A nanobody against a Panagrolaimus tautomerase-like protein

An arginine at the end of a helix, just where the chain turns into a loop, was the landmark of this site. It belonged to a tautomerase cis-CaaD-like domain-containing protein from Panagrolaimus sp. ES5, and the binder was a 113-residue nanobody. Every structure and binding outcome here came from prediction, and none was measured.

Target sequence, possibly a single domain: MPFHRFYHSPGQFSKEDKQKLSEAITQLYIEAANLPAFYVVVQFIPIEENNFMVGSKSTNNFVRISIQHIARGFESYEQSKGFFKKYESILEPFIKDRGLDWEVEIEQIDRNLCHENGLSLPPSGSDAEKEWVRLNKAVPY

Starting nanobody: QVQLQESGGGLVQAGGSLRLSCAASGNIVSIRFNGWYRQAPGKEREFVAAIFRDGSTTYADSVKGRFTISRDNAKNTVYLQMNSLKPEDTAVYYCASRKLGYWGQGTQVTVSS

Co-folded model of the target and the binder:
């Protein structure tokens, strides 16, 4: 349910880069919110240069990152700034240090409009959520 | 504006080597991403290799260990050293610049068995 889509040029991320990014992003949510690991979905979508425009110009040096968060909003503006700081430090060796530009945005969606394997999400901090963490799997509750 | 010109293609026997060059007008050190792509007849263009501003590199799985991308900033040139060539490597090879999404005209590589 934390859903991270990386829209990028072909070849910007190696197989190893993708694995490292996915691991670091998953760990971020485990440490911050003790979510089941399987909630964290990371996708890498290569976009051919002629299909990727920034300021009306084709580019192969821009990474557009869309994040969907479900059921866990930020409690304050300061909390959101802390998230971006941690998140963009994860990105740094793969994006900033390589001289690429990027944009990250976060969309929050209604937890009542998200299912895992046909099941509604258990309340945050509930015994059902803890069981889903332990099993790393959606089970009836 | 960056202008790119590929060279170094040719006919080579399987197991052989070629070195492709991509000469760029302008300051290649400021180019954030340089990539090599290839296209065989009737196939989609595919990624081959890239080199970033910090000198790090990425490779397609099909060429990893056989091809090496490098950059000479004094000559404004990016190279692709292709070793242990296979017939499957036969294609037109293109270099790309990050500044404009600019493609060169390509250089033909033909690997015979």
């Amino acid at each position: 349910m934390p859903f991270h889509r990386f829209y990028h040029s072909p070849g910007q991320f190696s197989k190893e880069d993708k694995q490292k990014l996915s691991e670091a992003i998953t760990q971020l949510y485990i440490e911050a919110a003790n979510l089941p690991a399987f909630y964290v979905v990371v996708q890498f979508i290569p976009i051919e240069e002629n299909n990727f425009m920034v300021g009306s110009k084709s580019t192969n040096n821009f990474v557009r990152i869309s994040i969907q968060h479900i059921a866990r909003g930020f409690e304050s503006y300061e909390q959101s700034k802390g998230f971006f700081k941690k998140y963009e430090s994860i990105l740094e060796p793969f994006i900033k240090d390589r001289g690429l530009d990027w944009e990250v945005e976060i969309e929050q969606i209604d937890r009542n409009l998200c299912h895992e394997n046909g099941l509604s999400l258990p309340p945050s901090g509930s015994d059902a959520e803890k069981e889903w963490v332990r099993l790393n799997k959606a089970v009836p509750y | 504006q960056v202008q790119l010109q590929e060279s170094g293609g040719g006919l080579v026997q399987a197991g052989g080597s070629l070195r492709l060059s991509c000469a760029a007008s302008g300051n290649i050190v400021s180019i954030r991403f340089n990539g090599w792509y290839r296209q065989a007849p009737g196939k989609e263009r595919e990624f081959v290799a890239a080199i970033f501003r910090d000198g790090s590199t990425t490779y397609a799985d099909s060429v990893k260990g056989r091809f090496t991308i490098s950059r000479d900033n004094a000559k404004n040139t990016v190279y692709l050293q292709m070793n242990s060539l296979k017939p499957e490597d036969t294609a037109v090879y293109y270099c790309a610049s990050r500044k404009l999404g600019y493609w060169g005209q390509g250089t033909q590589v033909t690997v015979s068995s």

Numbering ran sequentially along each chain, with no antibody scheme. The landmark was target Arg98, not to be confused with the binder's own Arg98 in CDR3. In the starting model, CDR2 lay across target Asp97 to Leu100 and reached Gly11, Gln12 and Ser14, while CDR1 and CDR3 met target Asn60 and Asn61. Each variant was built on the running best, initially this design.

1. D54N and T58N changed CDR2, where Asp54 had rested against target Asp97 and Arg98, and Thr58 had hydrogen-bonded to the target's Gly11 backbone and touched Ser14. With both installed, the nanobody was predicted to be an inferior binder. It could not be placed reliably, and the two effects could not be separated.

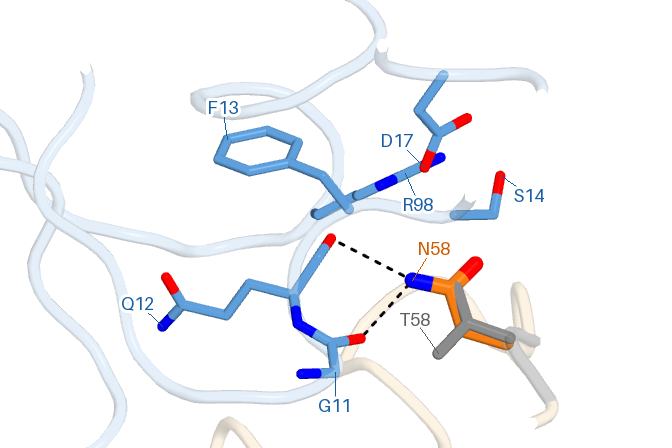
T58N near target Gly11, Gln12 and Ser14, with the old side chain gray, the new one orange and target residues blue. Each close-up shows one of several predicted models, with close polar atoms joined by dashes; the text counts only contacts that most of the models share.

2. R53K and S56T also fell in CDR2. Arg53 had contacted target Gly99, and Ser56 had only grazed target Arg98. Of the two designs, the better predicted binder was the variant, which became the running best. Lys53 lay against both target residues and made a backbone-to-backbone hydrogen bond with target Arg98, against which Thr56 now packed. The slimmer lysine and threonine's extra methyl may have seated the loop more snugly, though neither was tested alone.

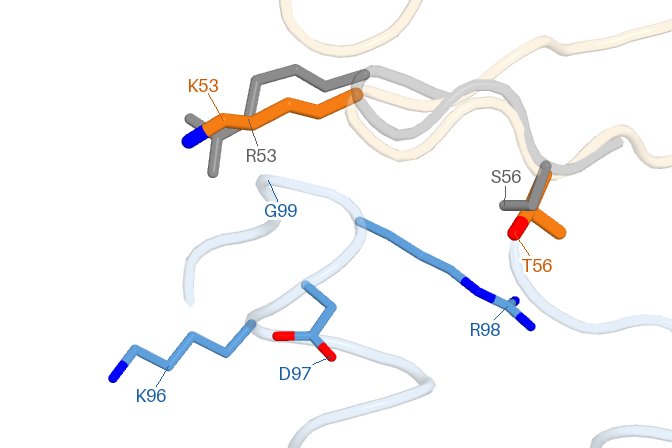
R53K and S56T beside target Asp97, Arg98 and Gly99.

3. T58N alone replaced the threonine that bonded to the target's Gly11 backbone and touched Ser14. Relative to the running best, predicted affinity was lowered. Asn58 kept both contacts and even added a hydrogen bond to the target's Gln12 backbone, so the contacts did not explain the loss. Perhaps the β-branched threonine held its strand in better shape.

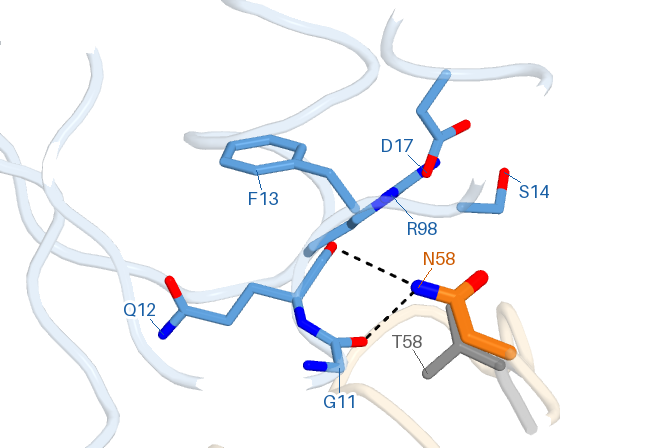
T58N beside target Gly11, Gln12 and Ser14.

4. T57I altered a CDR2 residue with no persistent target contact. With isoleucine installed, the model gave an inferior binder. Ile57 made no lasting contact either, so any effect was presumably indirect.

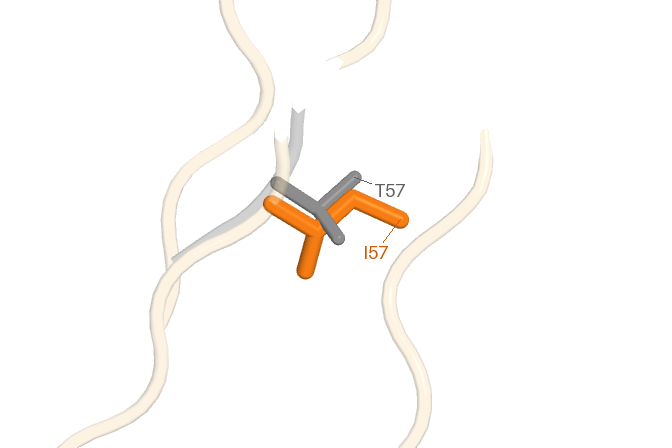
T57I, with no target residue close enough to draw.

5. R32Y, F33L, F52Y and D54N spanned CDR1 and CDR2. Arg32 by now only brushed target Asn61, Arg98, Gly99 and Asp101, while Phe33 met target Asn60. Phe52 nestled against target Gln12, Arg98 and Leu100, and Asp54 against Asp97 and Arg98. The running best remained the better predicted binder. Tyr52 and Asn54 kept their predecessors' partners, but Tyr32 and Leu33 had no steady hold on the target. The lost CDR1 contacts were one possible cause, and the new hydroxyl at 52 another.

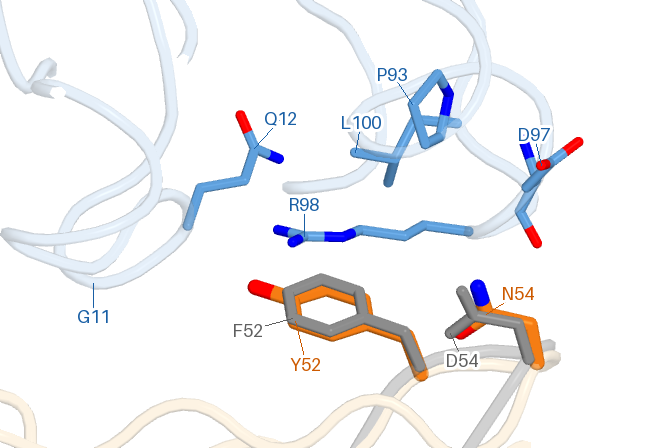
F52Y and D54N near target Gln12, Asp97, Arg98 and Leu100.

6. F52L and R98G removed the ring lying against target Gln12, Arg98 and Leu100, and the CDR3 arginine that touched target Asn61. Predicted affinity fell sharply, and no trustworthy pose emerged. Leucine lacks the ring's flat face and glycine loosens a loop, so either could have been responsible.

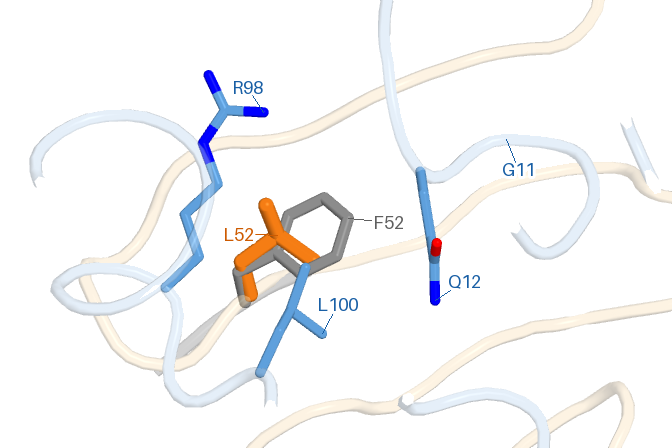
F52L, overlaid on the earlier design's pose, beside target Gln12, Arg98 and Leu100.

7. F33L and T58N replaced the residues contacting target Asn60 and target Gly11 and Ser14, respectively. With this pair installed, the binder was predicted to be inferior. Leu33 did not stay against the target, while Asn58 kept the Gly11 bond and the Ser14 contact. Since T58N had been unfavorable alone, the cost of F33L remained unclear.

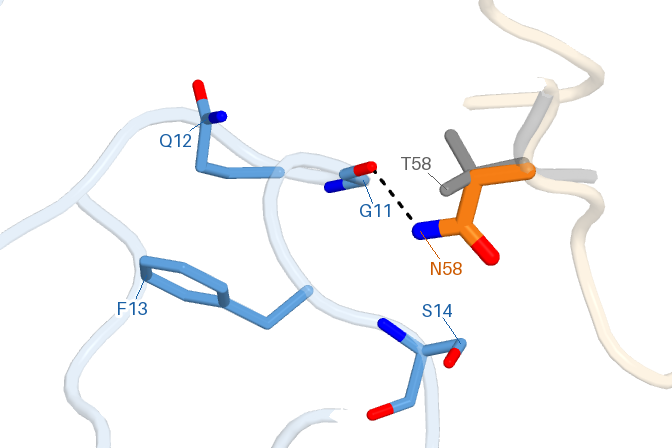
T58N next to target Gly11, Gln12, Phe13 and Ser14.

8. F33D, T56I, S97N and R98K involved all three CDRs. Phe33 had met target Asn60, which Ser97 only skimmed; Thr56 had touched target Arg98, and binder Arg98 target Asn61. The running best was by far the better predicted binder. The variant found no dependable placement, perhaps because three of the changes together disturbed the surface facing the target's two asparagines.

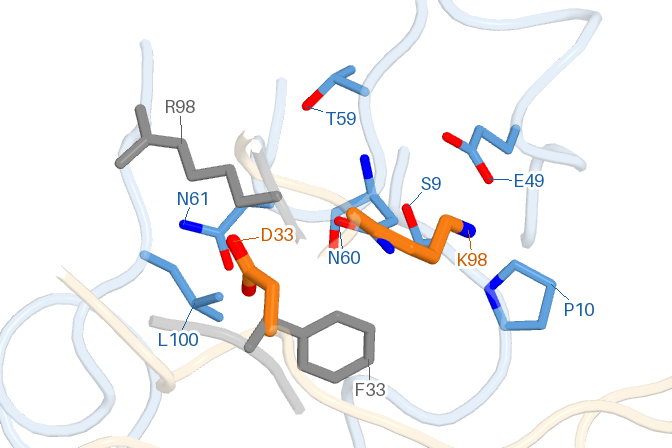
R98K and F33D, overlaid on the earlier design's pose, near target Pro10, Asn60 and Asn61.

9. F52W, on its own, enlarged the ring that sat among target Gln12, Arg98 and Leu100. Predicted affinity was greatly lowered, and the model could not settle on a complex. Aromatic character was evidently not enough. The likeliest reading was a niche that took a six-membered ring but had no room for an indole.

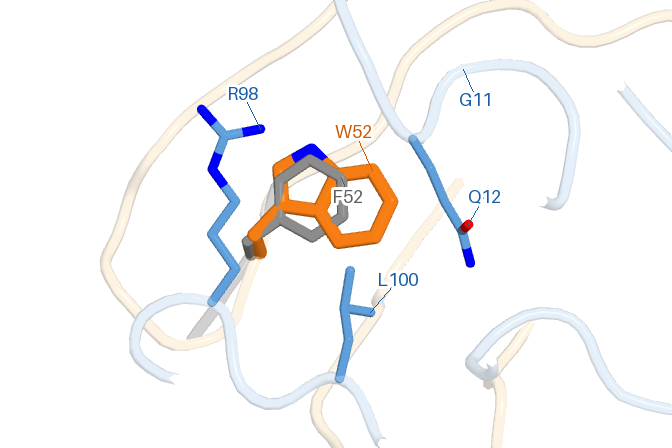
F52W, overlaid on the earlier design's pose, among target Gly11, Gln12, Arg98 and Leu100.

10. F52I and S97K replaced that same phenylalanine and the CDR3 serine at the fringe of target Asn60. With both installed, the binder was predicted to be far inferior, and its pose was uncertain. A branched aliphatic group probably filled the ring's place poorly, although the long, charged Lys97 may have contributed.

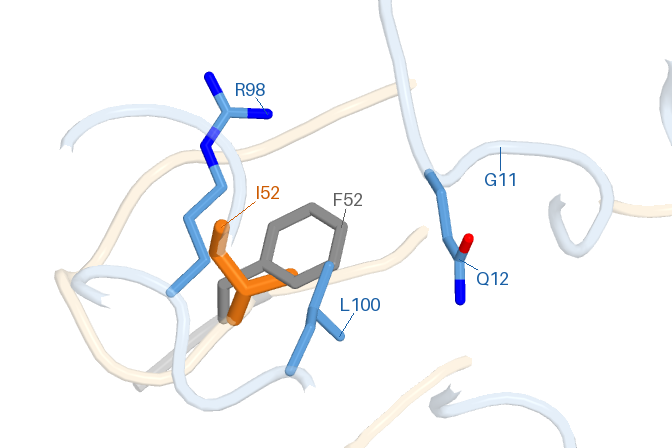
F52I, overlaid on the earlier design's pose, beside target Gln12, Arg98 and Leu100.

11. F33R, K53L, S97N and G101R came together. Phe33 and, faintly, Ser97 had touched target Asn60; Lys53 had engaged target Arg98 and Gly99; and Gly101 had grazed target Glu49. The prediction favored the running best by a wide margin. Without a credible pose no single substitution could be blamed, though two new arginines brought considerable bulk and charge to the binding face.

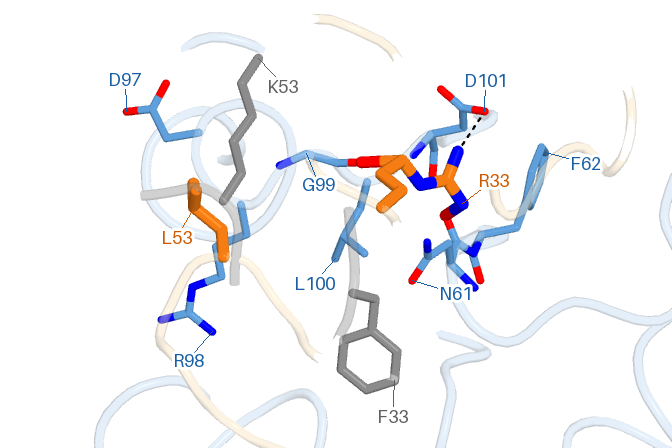
F33R and K53L near target Asn61, Arg98, Gly99 and Asp101.

12. F33H, T56D, T58H and G101N replaced residues that had met target Asn60, Arg98, Gly11 with Ser14, and, marginally, Glu49, in that order. Predicted affinity dropped steeply, and the nanobody could not be positioned with confidence. An aspartate near target Arg98 might have offered a salt bridge, but any benefit was hidden in a set that also removed both contacting threonines.

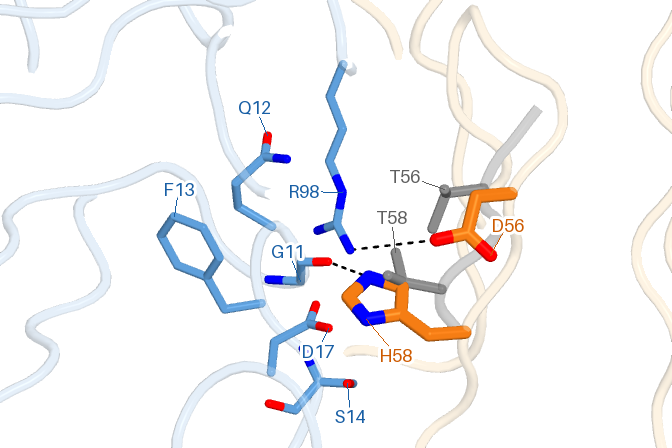
T58H and T56D near target Gly11, Ser14 and Arg98.

13. F33N, F52G, D54Y and R98L altered both sides of the interface. Phe33 and binder Arg98 had covered target Asn60 and Asn61, while Phe52 and Asp54 had flanked target Arg98. With these installed, the model gave a far inferior binder and no reliable complex. Glycine would have left the Phe52 niche empty, a plausible cause among several.

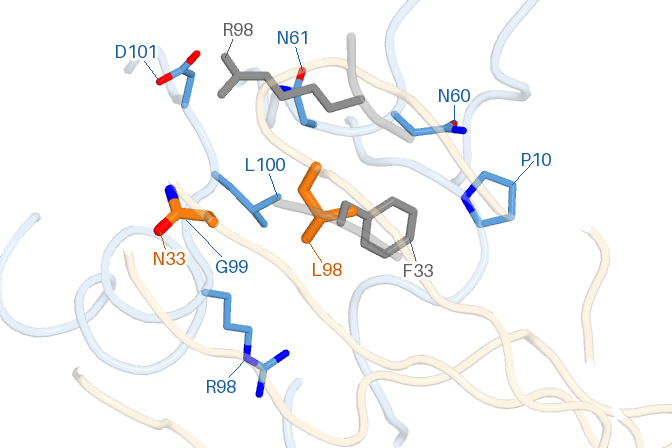
R98L and F33N near target Pro10, Asn60 and Asn61.

14. F33W, F52N, T58V and R98L changed the residues facing target Asn60, the niche by Leu100, Gly11 and Asn61, respectively. The running best was again much the better predicted binder, and the variant's placement was unresolved. Valine kept threonine's shape without its hydroxyl, and asparagine put a small polar group where the ring had been; either may have mattered.

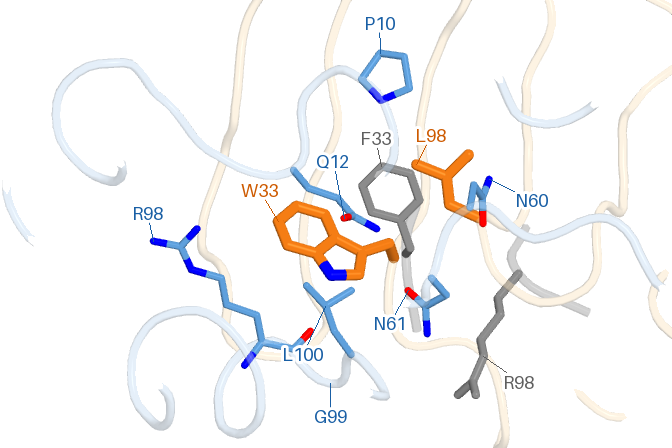
R98L and F33W, overlaid on the earlier design's pose, near target Pro10, Asn60 and Asn61.

15. S30G and N34D in CDR1 came with D54N in CDR2 and L100N in CDR3. Only Asp54 had touched the target steadily, at Asp97 and Arg98. Predicted affinity was raised, and the variant became the running best. Asn54 kept those partners, and the other three new residues stayed out of contact. Binder Arg98 shifted from target Asn61 to Asn60, which Phe33 no longer touched. Removing a negative charge beside target Asp97 may have helped, but D54N had also appeared in two weaker variants, and reshaping of the other loops could equally have explained the gain.

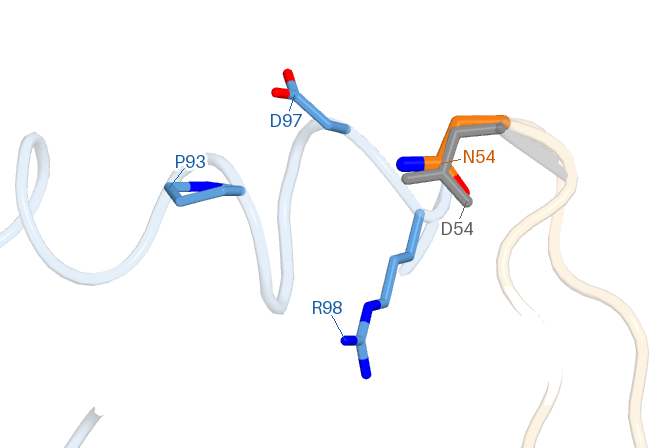
D54N beside target Pro93, Asp97 and Arg98.

16. I31V trimmed a carbon from a CDR1 residue with no regular target contact. With valine installed, the nanobody was predicted to be a superior binder, and the substitution was kept. Val31 also stayed clear of the target, so a small adjustment of the loop could only be guessed at.

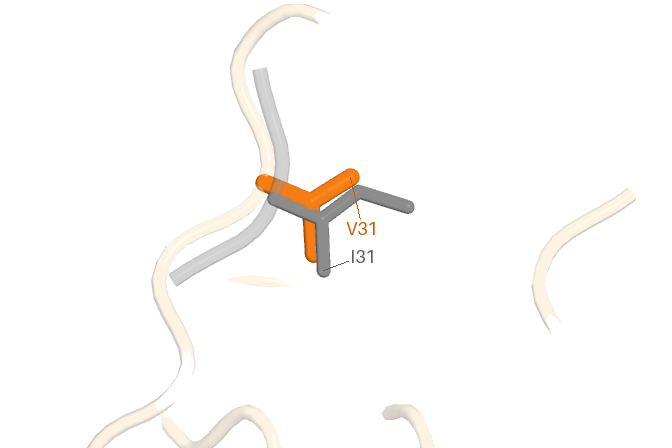
I31V, with no target residue near enough to show.

That variant was the best overall, carrying S30G, I31V, N34D, R53K, D54N, S56T and L100N. It was predicted to bind far better than the start, with a confidently modelled interface.

Final nanobody: QVQLQESGGGLVQAGGSLRLSCAASGNIVGVRFDGWYRQAPGKEREFVAAIFKNGTTTYADSVKGRFTISRDNAKNTVYLQMNSLKPEDTAVYYCASRKNGYWGQGTQVTVSS

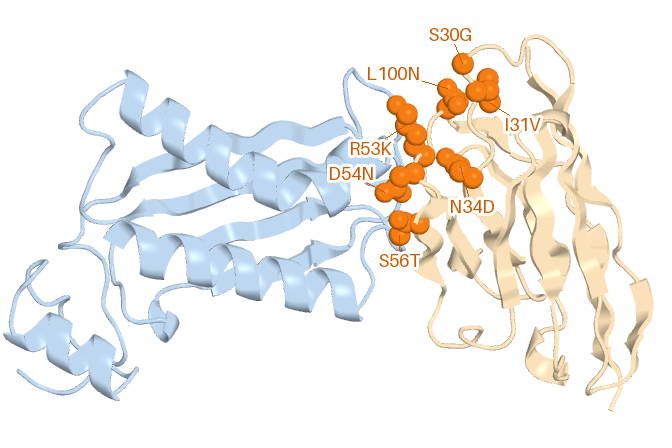
The final complex, with the target pale blue, the binder pale orange and side chains that differ from the start as orange spheres.

The predictions favored a binder whose CDR2 fitted closely around target Arg98. Position 52 did best with phenylalanine against target Gln12, Arg98 and Leu100. Lysine at 53 and neutral asparagine at 54 made backbone hydrogen bonds to target Arg98 and Asp97 in the final model, though each arrived with other substitutions, as did threonine at 56. Position 58 preferred a small threonine bonded to the target's Gly11 backbone.

Around this core, framework Phe47 covered target Pro10 and Gly11, and binder Asp61 and Lys64 formed salt bridges with target Lys15 and Glu16; none of the three was varied. Long, basic side chains served the other flank, where Arg32 hydrogen-bonded to target Asn61, Lys99 lay against it, and binder Arg98 touched target Asn60 and bonded to the Pro10 backbone.

The clearest things to avoid, on these predictions, were tryptophan at 52, asparagine at 58 and isoleucine at 57. Every variant that lost the ring at 52 or the arginine at 98 also fared much worse, though always with other changes present. Residues outside the contact surface still deserved attention, since valine at 31 improved predicted binding without touching the target.